The target is a DUF4248 domain-containing protein from Bacteroides, possibly a single domain of it, and the binder is a nanobody (VHH).

Target sequence: MENHCIEEPFVIRSYSKSELAHLYNPDMPIVPAMRKMRYWISRNPDLHKAMYQAAESPGDHRYTRRQVRLIVNTLGEP

Starting binder sequence: EVQLVESGGGLVQPGGSLRLSCAASGGTIEYSLVGWFRQAPGKEREFVAAIFVPKGKTAYADSVKGRFTISADNSKNTAYLQMNSLKPEDTAVYYCAKKRLDDDYDWGQGTLVTVSS

This is the structural model for those sequences.
């Protein structure tokens, strides 16, 4: 039996950028959390390149399901 | 592409300790998830531990919790697995791994750990 709180499973789907950033950094205000997500992505050049190969852009409000999978493969689940 | 090289395996008595190293090249591990797996003869490769280096968030298989500690040293681009209170059932080839964007893994060559009297 585990000694920690039971958590909801993470689902690979589209998320707003603020929503995903909060999941990765729940104790941080939204703006710094989103900045940290962008920083982590930028420090992984192959992730950054793969995220913006299609019609997606850094200015989009949401990460697509495809982008979320790439993020999770690199950073792990939130 | 990241090249991973494990080291630190060897023969150790039950109750002993070893530290495995996973040196990365061709890319950094500083902002990514890195893990350790092991494979005993005739068995499937199984998860041991992982660390998301920027936050130090760790995960462990139940069989090694409290005995093994994963860590990383960004200045050396190296992940470590400290293995304490080793048991004969820990005998395996230990592999360092990084998940690729295509859901496959980059694997090291493996380092053998043998726990025997």
């Amino acid at each position: 039996m585990e000694n920690h709180c039971i958590e909801e499973p993470f689902v690979i789907r589209s998320y707003s950028k603020s929503e995903l950033a909060h999941l990765y950094n729940p104790d941080m205000p939204i703006v710094p959390a989103m900045r940290k997500m962008r920083y982590w992505i930028s420090r992984n050049p192959d992730l950054h390149k793969a995220m913006y190969q299609a019609a997606e852009s850094p200015g989009d409000h949401r990460y697509t399901r495809r982008q979320v999978r790439l993020i999770v493969n690199t950073l792990g689940e939130p | 592409e990241v090249q991973l090289v494990e080291s630190g395996g060897g023969l150790v008595q039950p109750g002993g300790s070893l530290r495995l190293s996973c040196a990365a090249s061709g890319g950094t591990i500083e902002y990514s998830l890195v893990g350790w797996f092991r494979q005993a003869p005739g068995k499937e490769r199984e998860f041991v531990a992982a660390i998301f280096v920027p936050k130090g968030k760790t995960a462990y298989a139940d069989s090694v919790k409290g005995r093994f500690t994963i860590s990383a040293d960004n200045s050396k681009n190296t992940a470590y697995l400290q293995m304490n209170s080793l048991k004969p059932e820990d005998t395996a080839v230990y592999y360092c791994a990084k998940k690729r964007l295509d859901d496959d893994y980059d694997w090291g060559q493996g380092t053998l750990v043998t726990v025997s009297s």

The site is mostly helical and, with residues numbered sequentially along each chain, includes target Tyr24, Tyr39, Trp40, Arg43, Asn44, Asp46, Leu47, Ala50 and much of the stretch from Arg69 to Pro78. It offers aromatic faces, charged side chains and, from Gly76 onward, a loop with accessible backbone.

All structures and outcomes here are computed predictions, not measurements. Each variant is built on the best design so far, called the template, and its substitutions carry forward only if it replaces that template.

## Variant 1

Checked in silico, p.Leu101Asp looks like a large downgrade. Leu101, in the binder's CDR3, packs against target Asp46, Leu47 and Leu70, and its backbone hydrogen-bonds to Asn73. The variant has no reliable pose. In this binding arrangement, aspartate plausibly gives up nonpolar contact while bringing a negative charge near target Asp46.

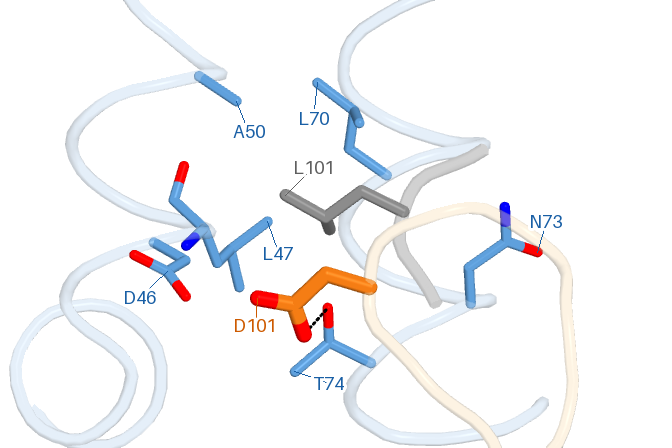
The p.Leu101Asp substitution, with the old side chain in gray, the new one in orange and target residues, including Asp46, Leu47 and Leu70, in blue. These views use one predicted model apiece and draw its polar contacts as dashes; the discussion ignores those that don't recur across predictions.

## Variant 2

Relative to the template, p.Leu33Thr with p.Arg100Tyr makes the predicted interaction much weaker. Binder Leu33, in CDR1, packs on target Leu75 and Gly76 and shares a backbone hydrogen bond with Thr74, while the backbone of binder Arg100 bonds to target Asn73. The variant cannot be placed confidently. Threonine's shorter reach may matter, but the substitutions are not separated.

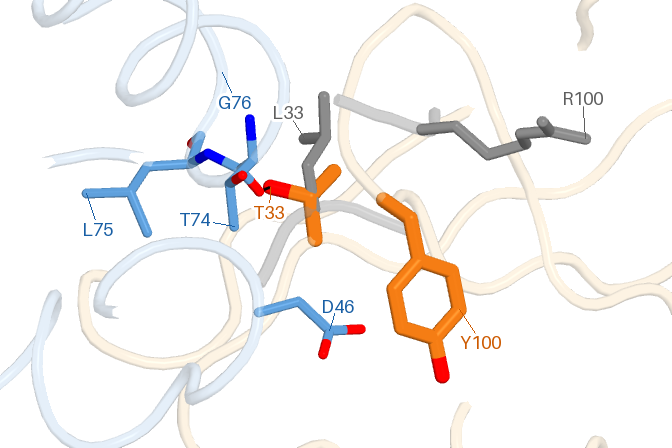
The p.Leu33Thr and p.Arg100Tyr substitutions beside target Asp46, Thr74, Leu75 and Gly76.

## Variant 3

The modelled grip of the p.Tyr31Phe, p.Arg100Ile variant tightens, and it becomes the template. Binder Phe31 loses the hydrogen bond to target Tyr39 but still packs on Tyr39 and Arg43 and keeps its backbone bond to Asn44. Binder Ile100 packs on target Asp46, where arginine made a backbone bond to Asn73.

Elsewhere, binder Leu33 trades its backbone bond with target Thr74 and its Gly76 contact for packing on Thr74. Binder Lys57 and Lys99 gain packing on target Pro78 and Thr74, respectively, and binder Leu101 leaves target Leu70. Added packing may outweigh the lost hydrogen bonds, though neither substitution can be credited alone.

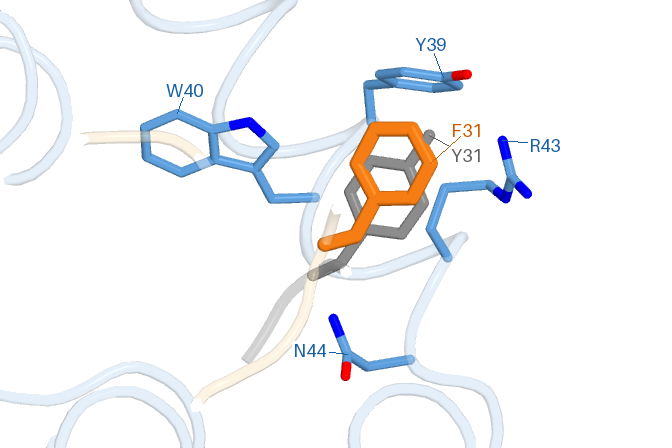
The p.Tyr31Phe substitution beside target Tyr39, Trp40, Arg43 and Asn44.

## Variant 4

The predicted affinity of the p.Phe31Tyr, p.Leu33Ala variant declines sharply relative to the template. Binder Tyr31 recovers its hydrogen bond to target Tyr39, but Ala33 only grazes target Thr74, whereas leucine packed on Thr74 and Leu75. Since tyrosine keeps the other contacts at position 31, the truncation is the likelier cause.

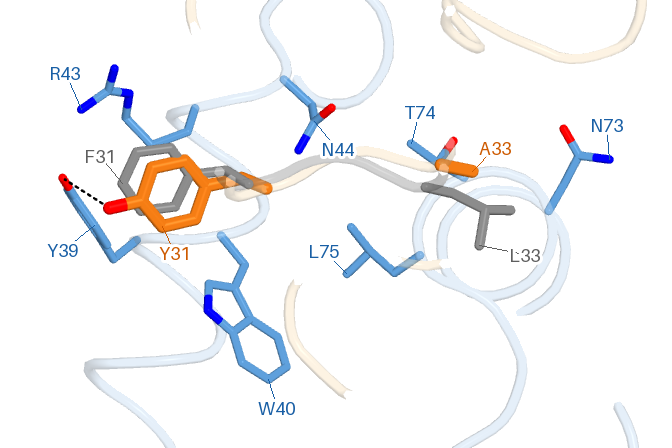
The p.Phe31Tyr and p.Leu33Ala substitutions near target Tyr39, Arg43, Thr74 and Leu75.

## Variant 5

Introducing p.Phe31Leu, p.Leu33Lys and p.Lys57Ala greatly decreases the predicted affinity. The changes remove the ring against target Tyr39 and Arg43, the leucine against Thr74 and Leu75, and the CDR2 lysine that hydrogen-bonds to the backbone of target Glu77 and Pro78. No dependable pose emerges, so the loss cannot be apportioned.

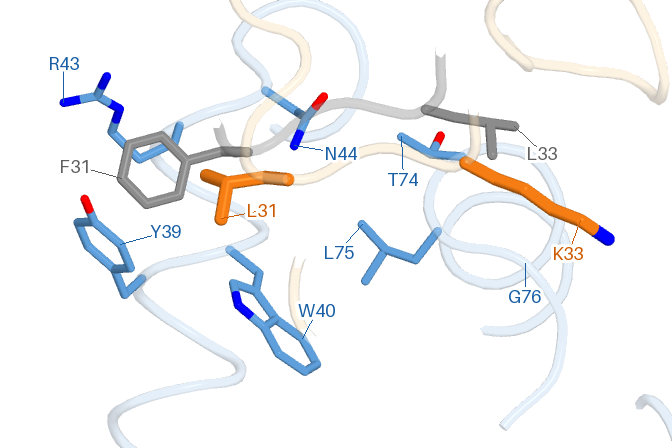
The p.Phe31Leu and p.Leu33Lys substitutions near target Tyr39, Arg43, Thr74 and Leu75.

## Variant 6

Against the target, the p.Leu33Gly, p.Leu101Gly variant is predicted to perform far worse than the template. The binder's leucines cover target Thr74 and Leu75 on one side and Asp46, Leu47 and Ala50 on the other. Glycine offers no side chain and makes the backbone more flexible, which may explain why the docking becomes uncertain.

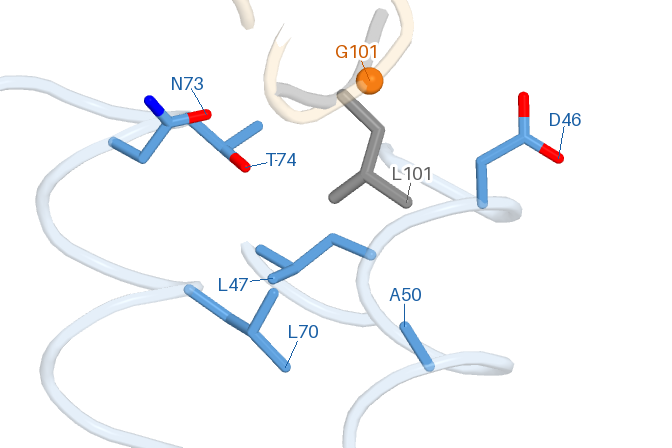
The p.Leu101Gly substitution near target Asp46, Leu47 and Ala50, with the variant laid onto the earlier design's pose.

## Variant 7

In silico, the combination of p.Phe31Leu, p.Leu33Ile and p.Phe52Leu looks like a major step down. Binder Phe52, in CDR2, packs on target Trp40 and Leu75, and Phe31 on Tyr39 and Arg43. Both rings go, and isoleucine reshapes the side chain against target Thr74 and Leu75. The pose is unresolved, suggesting that hydrophobicity without matching shape is insufficient.

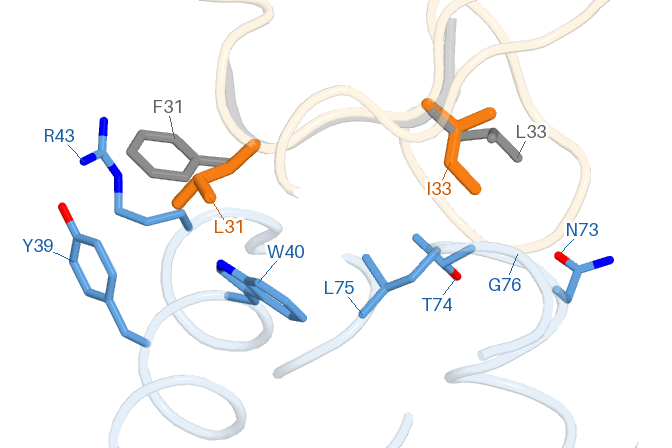
The p.Phe31Leu and p.Leu33Ile substitutions near target Tyr39, Arg43, Thr74 and Leu75, overlaid on the earlier design's pose.

## Variant 8

Compared with the template, p.Thr28Ser, p.Ser32Gly and p.Leu33Phe make the modelled interaction far weaker. Binder Thr28 and Ser32 only brush target Arg43 and Asn44, respectively, so Leu33 has the most contact to lose. A rigid ring may fit poorly against target Thr74 and Leu75, or glycine may loosen CDR1; no trustworthy pose is available to decide.

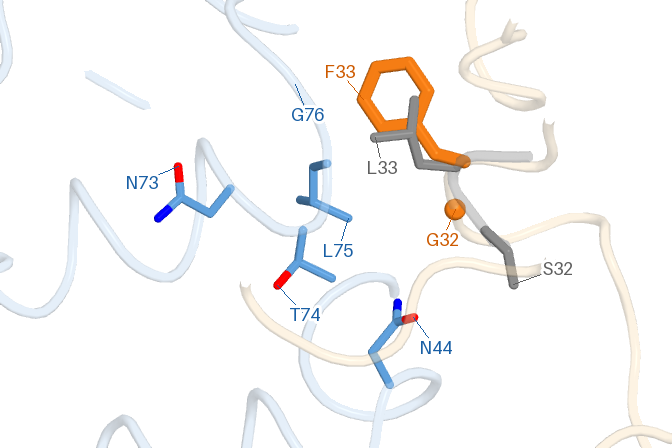
The p.Leu33Phe and p.Ser32Gly substitutions near target Asn44, Thr74 and Leu75.

## Variant 9

The predicted grip of the p.Phe31Ile, p.Pro54Gly variant loosens markedly, and its placement is uncertain. Isoleucine lacks the flat face that binder Phe31 presents to target Tyr39 and Arg43. Glycine removes the CDR2 proline that packs on target Trp40. Either change could leave this aromatic patch poorly covered.

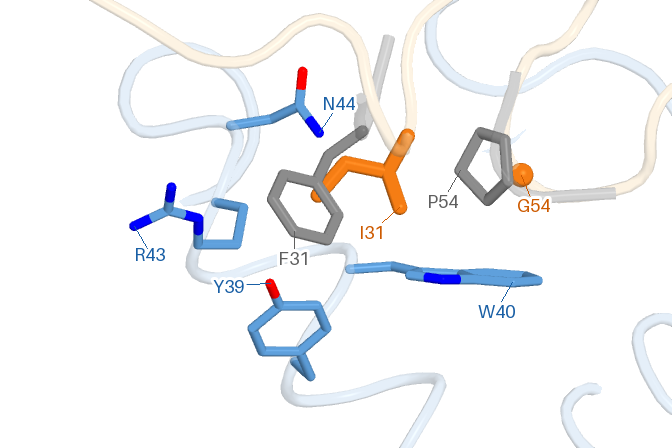
The p.Phe31Ile and p.Pro54Gly substitutions beside target Tyr39, Trp40 and Arg43.

## Variant 10

The computed affinity of the p.Leu33Arg variant improves over the template, which it replaces. Binder Arg33 keeps leucine's packing on target Thr74 and Leu75, extends it to Gly76 and forms a salt bridge with target Glu2. Binder Lys57 meanwhile loses its bond to the target Glu77 backbone and its packing on Pro78.

This single substitution accounts for the gain. Arginine probably suits the site because its aliphatic stem packs like leucine while its charged tip reaches a polar partner.

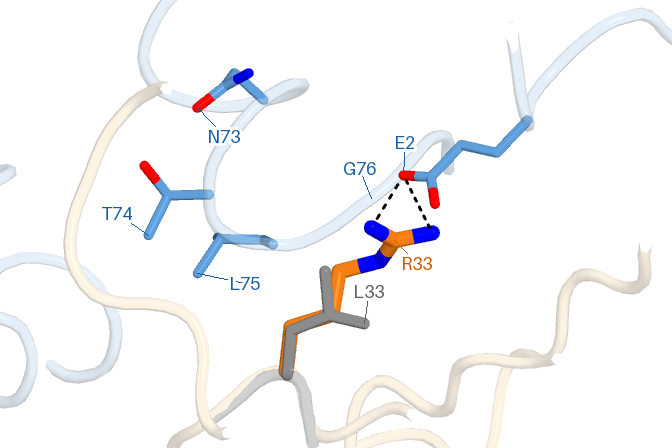
The p.Leu33Arg substitution with target Glu2, Thr74, Leu75 and Gly76.

## Variant 11

Introducing p.Phe31Leu, p.Arg33Gly and p.Leu101Ser lowers the expected affinity substantially. The binder gives up its ring against target Tyr39 and Arg43, the arginine that reaches Glu2 and covers Thr74 to Gly76, and the leucine against Asp46, Leu47 and Ala50. No credible pose results, consistent with shrinking several contact residues at once.

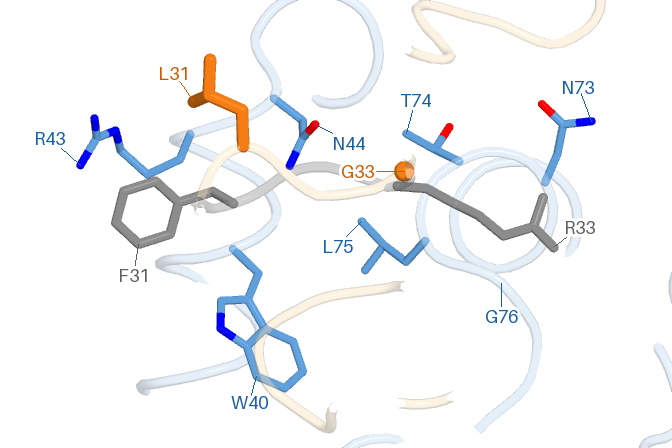
The p.Phe31Leu and p.Arg33Gly substitutions near target Arg43, Thr74 and Leu75, superposed on the earlier design's pose.

## Variant 12

The p.Ser32Gln, p.Phe52Tyr, p.Ile100Val variant performs far worse than the template in the prediction. Glutamine adds bulk where serine skims target Asn44, tyrosine adds a hydroxyl to the ring on target Trp40 and Leu75, and valine shortens the side chain on target Asp46. The pose is indeterminate, and the contacts do not explain so large a loss.

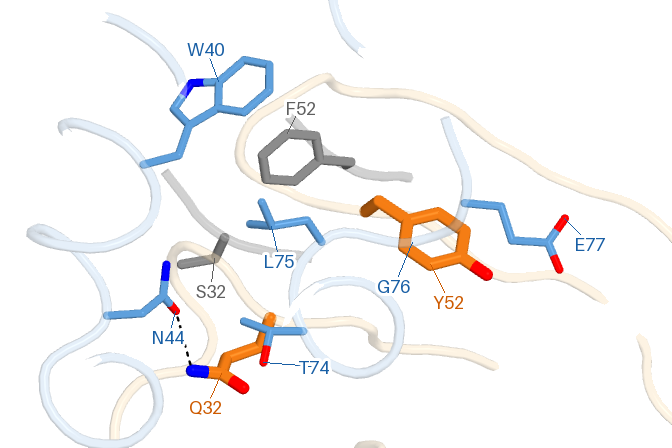
The p.Phe52Tyr and p.Ser32Gln substitutions near target Trp40, Asn44 and Leu75.

## Variant 13

Checked in silico, p.Pro54Leu with p.Lys55Leu and p.Leu101Asp looks like an upgrade, and the variant becomes the template. The pose shifts. Binder Leu54 packs on target Trp40, as proline did, while Leu55 packs on Tyr24 and Gly76 instead of lysine's Trp40. Binder Asp101 gives up packing on target Asp46, Leu47 and Ala50 and only lightly meets Ala50 and Leu70.

Binder Phe31 now also packs on target Trp40, Ser32 hydrogen-bonds to target Asn44, and Arg33 bonds to the backbone of target Asn73. Lost are the contacts of binder Arg33, Phe52 and Lys99 with target Gly76, Trp40 and Asn73, respectively.

Alone, p.Leu101Asp was strongly unfavorable in variant 1. The new pose may tolerate it by leaving position 101 at the margin. The CDR2 leucines plausibly suit the target's aromatic surface, but no substitution is isolated.

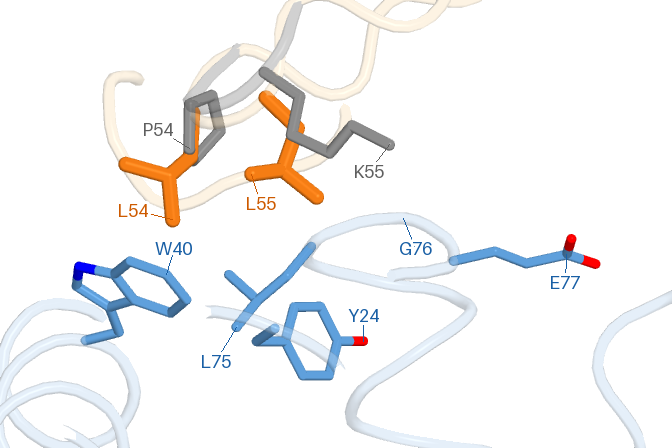
The p.Lys55Leu and p.Pro54Leu substitutions near target Tyr24, Trp40 and Gly76, with the old binder laid onto the new pose.

## Variant 14

Relative to the template, p.Lys57Ser makes the predicted interaction much weaker and leaves no reliable pose. In this template, binder Lys57 hydrogen-bonds to the backbone of target Glu77 and Pro78. Serine can also donate a hydrogen bond, but it is probably too short and lacks a positive charge to complement the acidic end of the target chain.

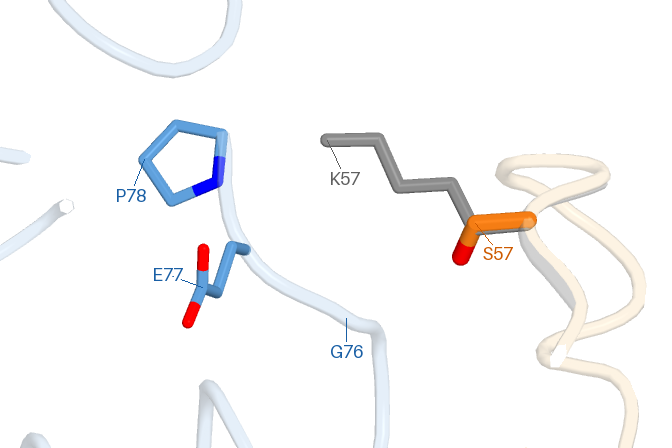
The p.Lys57Ser substitution near target Gly76, Glu77 and Pro78, overlaid on the earlier design's pose.

## Variant 15

The modelled grip of the p.Phe52Arg variant loosens greatly. Since the pose shift, binder Phe52 lies along target Asn73, Thr74, Leu75 and Gly76. With arginine, the complex is not confidently placed. A flexible, charged side chain seems a poor replacement for a rigid nonpolar ring here, despite arginine's benefit at position 33.

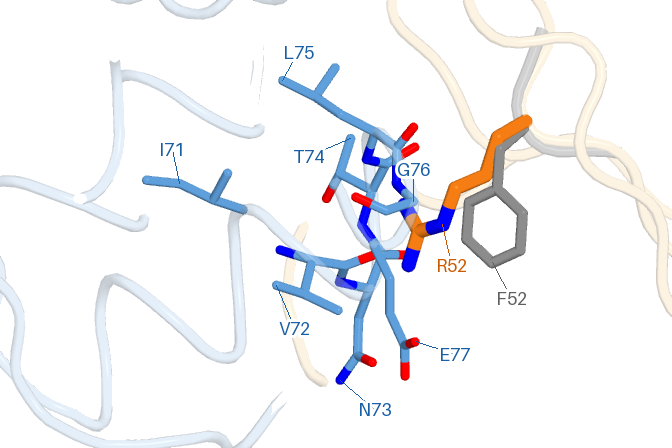
The p.Phe52Arg substitution along target Val72 to Glu77, superposed on the earlier design's pose.

## Variant 16

In silico, the affinity of the p.Phe31Trp, p.Ile100Val variant falls far below the template's. Binder Phe31 sits among target Tyr39, Trp40 and Arg43, where a larger ring may not fit, and valine may reduce packing on target Asp46. The pose is unsettled, and since valine also featured in variant 12, tryptophan cannot be blamed alone.

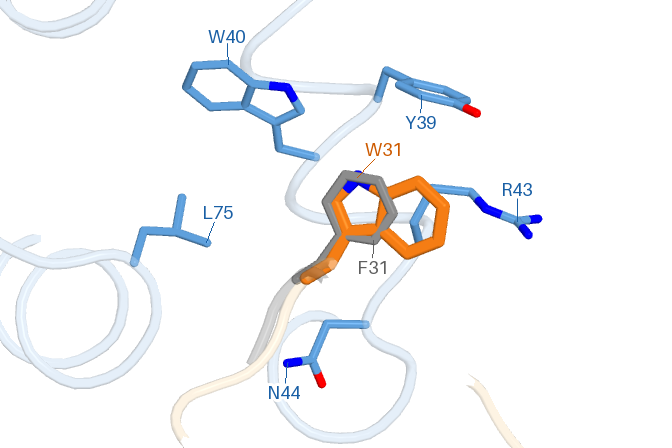
The p.Phe31Trp substitution among target Tyr39, Trp40, Arg43 and Asn44.

## Variant 17

Introducing p.Lys57Tyr sharply decreases the predicted affinity, and no dependable pose remains. Tyrosine is much longer than serine yet also appears unable to replace lysine's bonds to the backbone of target Glu77 and Pro78. Together, the two variants suggest that this loop favors a flexible, positively charged donor.

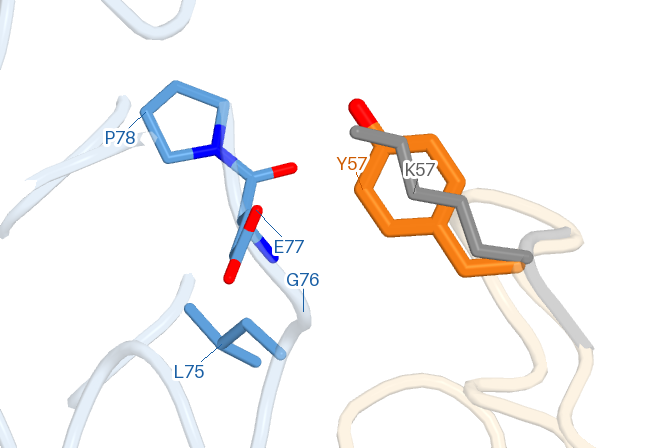
The p.Lys57Tyr substitution near target Gly76, Glu77 and Pro78, laid onto the earlier design's pose.

## Variant 18

Against the target, the p.Phe52Arg, p.Asp101Leu, p.Asp102Glu variant is predicted to perform far worse than the template. Binder Arg52 keeps the packing on target Asn73 to Gly76, bonds to the Val72 backbone and forms a salt bridge with Glu77. Binder Leu101 packs on target Ala50, Leu54 gains target Leu75, and Lys57 gains packing on target Gly76 and Glu77.

However, binder Glu102 makes no steady contact, whereas Asp102 formed a salt bridge with target Arg69. Binder Arg33 also loses its hydrogen bonds with target Asn73 and Thr74 and its packing on Thr74. These losses may outweigh the new contacts.

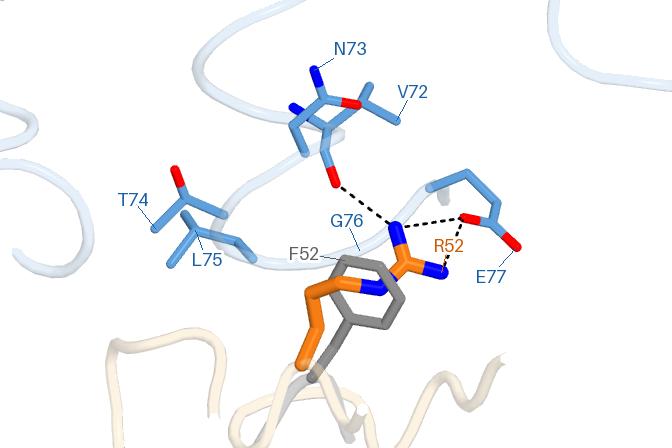
The p.Phe52Arg substitution with target Val72, Asn73, Thr74, Leu75, Gly76 and Glu77.

## Variant 19

In silico, p.Phe31Leu with p.Ile100Lys looks like a large downgrade. Binder Leu31 keeps target Trp40, Arg43 and the backbone bond to Asn44, but exchanges Tyr39 for Leu75. Binder Lys100 packs on target Asp46 without forming a salt bridge. Binder Leu54 gains target Leu75, while Ser32 loses its bond to target Asn44. A poorer CDR1 fit is plausible, though lysine may contribute.

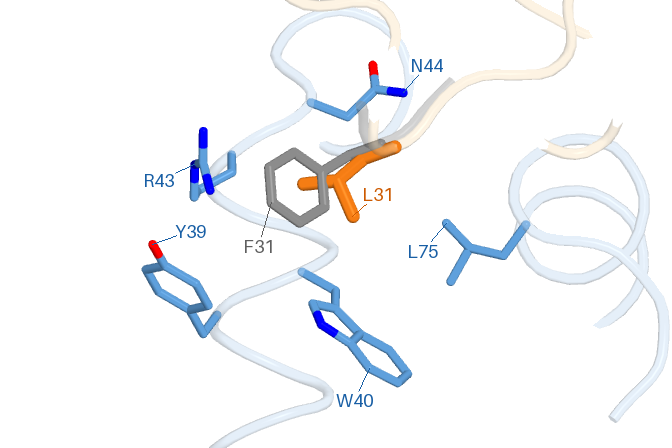
The p.Phe31Leu substitution among target Tyr39, Trp40, Arg43, Asn44 and Leu75.

## The resulting design

Variant 13 is the best design overall, with a confidently modelled interface and predicted binding far better than the start's. It carries p.Tyr31Phe, p.Leu33Arg, p.Pro54Leu, p.Lys55Leu, p.Arg100Ile and p.Leu101Asp.

Final binder sequence: EVQLVESGGGLVQPGGSLRLSCAASGGTIEFSRVGWFRQAPGKEREFVAAIFVLLGKTAYADSVKGRFTISADNSKNTAYLQMNSLKPEDTAVYYCAKKIDDDDYDWGQGTLVTVSS

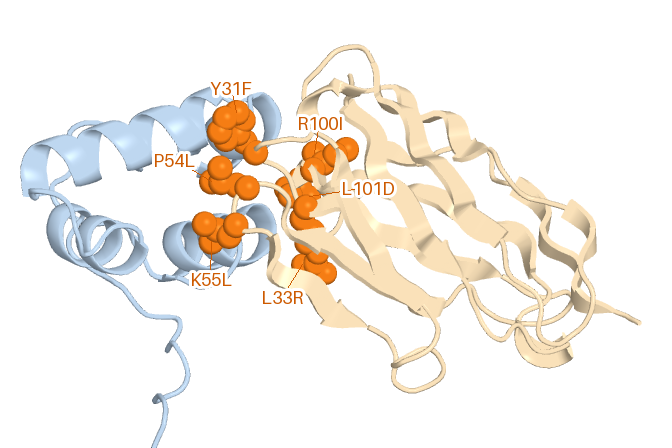
The whole final complex, with the target in pale blue, the binder in pale orange and side chains that differ from the start as orange spheres.

## What the predictions favor

On the target's aromatic patch, the predictions favor nonpolar packing: binder Phe31 against Tyr39, Trp40 and Arg43, Leu54 against Trp40, and Leu55 against Tyr24 and Gly76. Binder Ser32 adds a hydrogen bond to target Asn44. These preferences rest on combined substitutions.

The evidence is most direct along target Asn73 to Pro78, where single substitutions favor binder Arg33, Phe52 and Lys57. Arginine packs on target Thr74 and bonds to the backbone there and at Asn73, although its Glu2 salt bridge is not among the final contacts. Phenylalanine covers target Asn73 to Gly76, and lysine reaches the backbone of Glu77 and Pro78.

In CDR3, binder Ile100 packs on target Asp46, while Lys98 and Asp102 form salt bridges with target Asp46 and Arg69, respectively. Binder Asp106 lies near target Asp46, an untested possible repulsion.

The predictions argue against arginine at binder position 52, serine or tyrosine at 57, and aspartate at 101 while that position packs near target Asp46. Less directly, they disfavor small residues at 33 and aliphatic or larger aromatic ones at 31. New contacts are no guarantee of improvement when established ones are lost.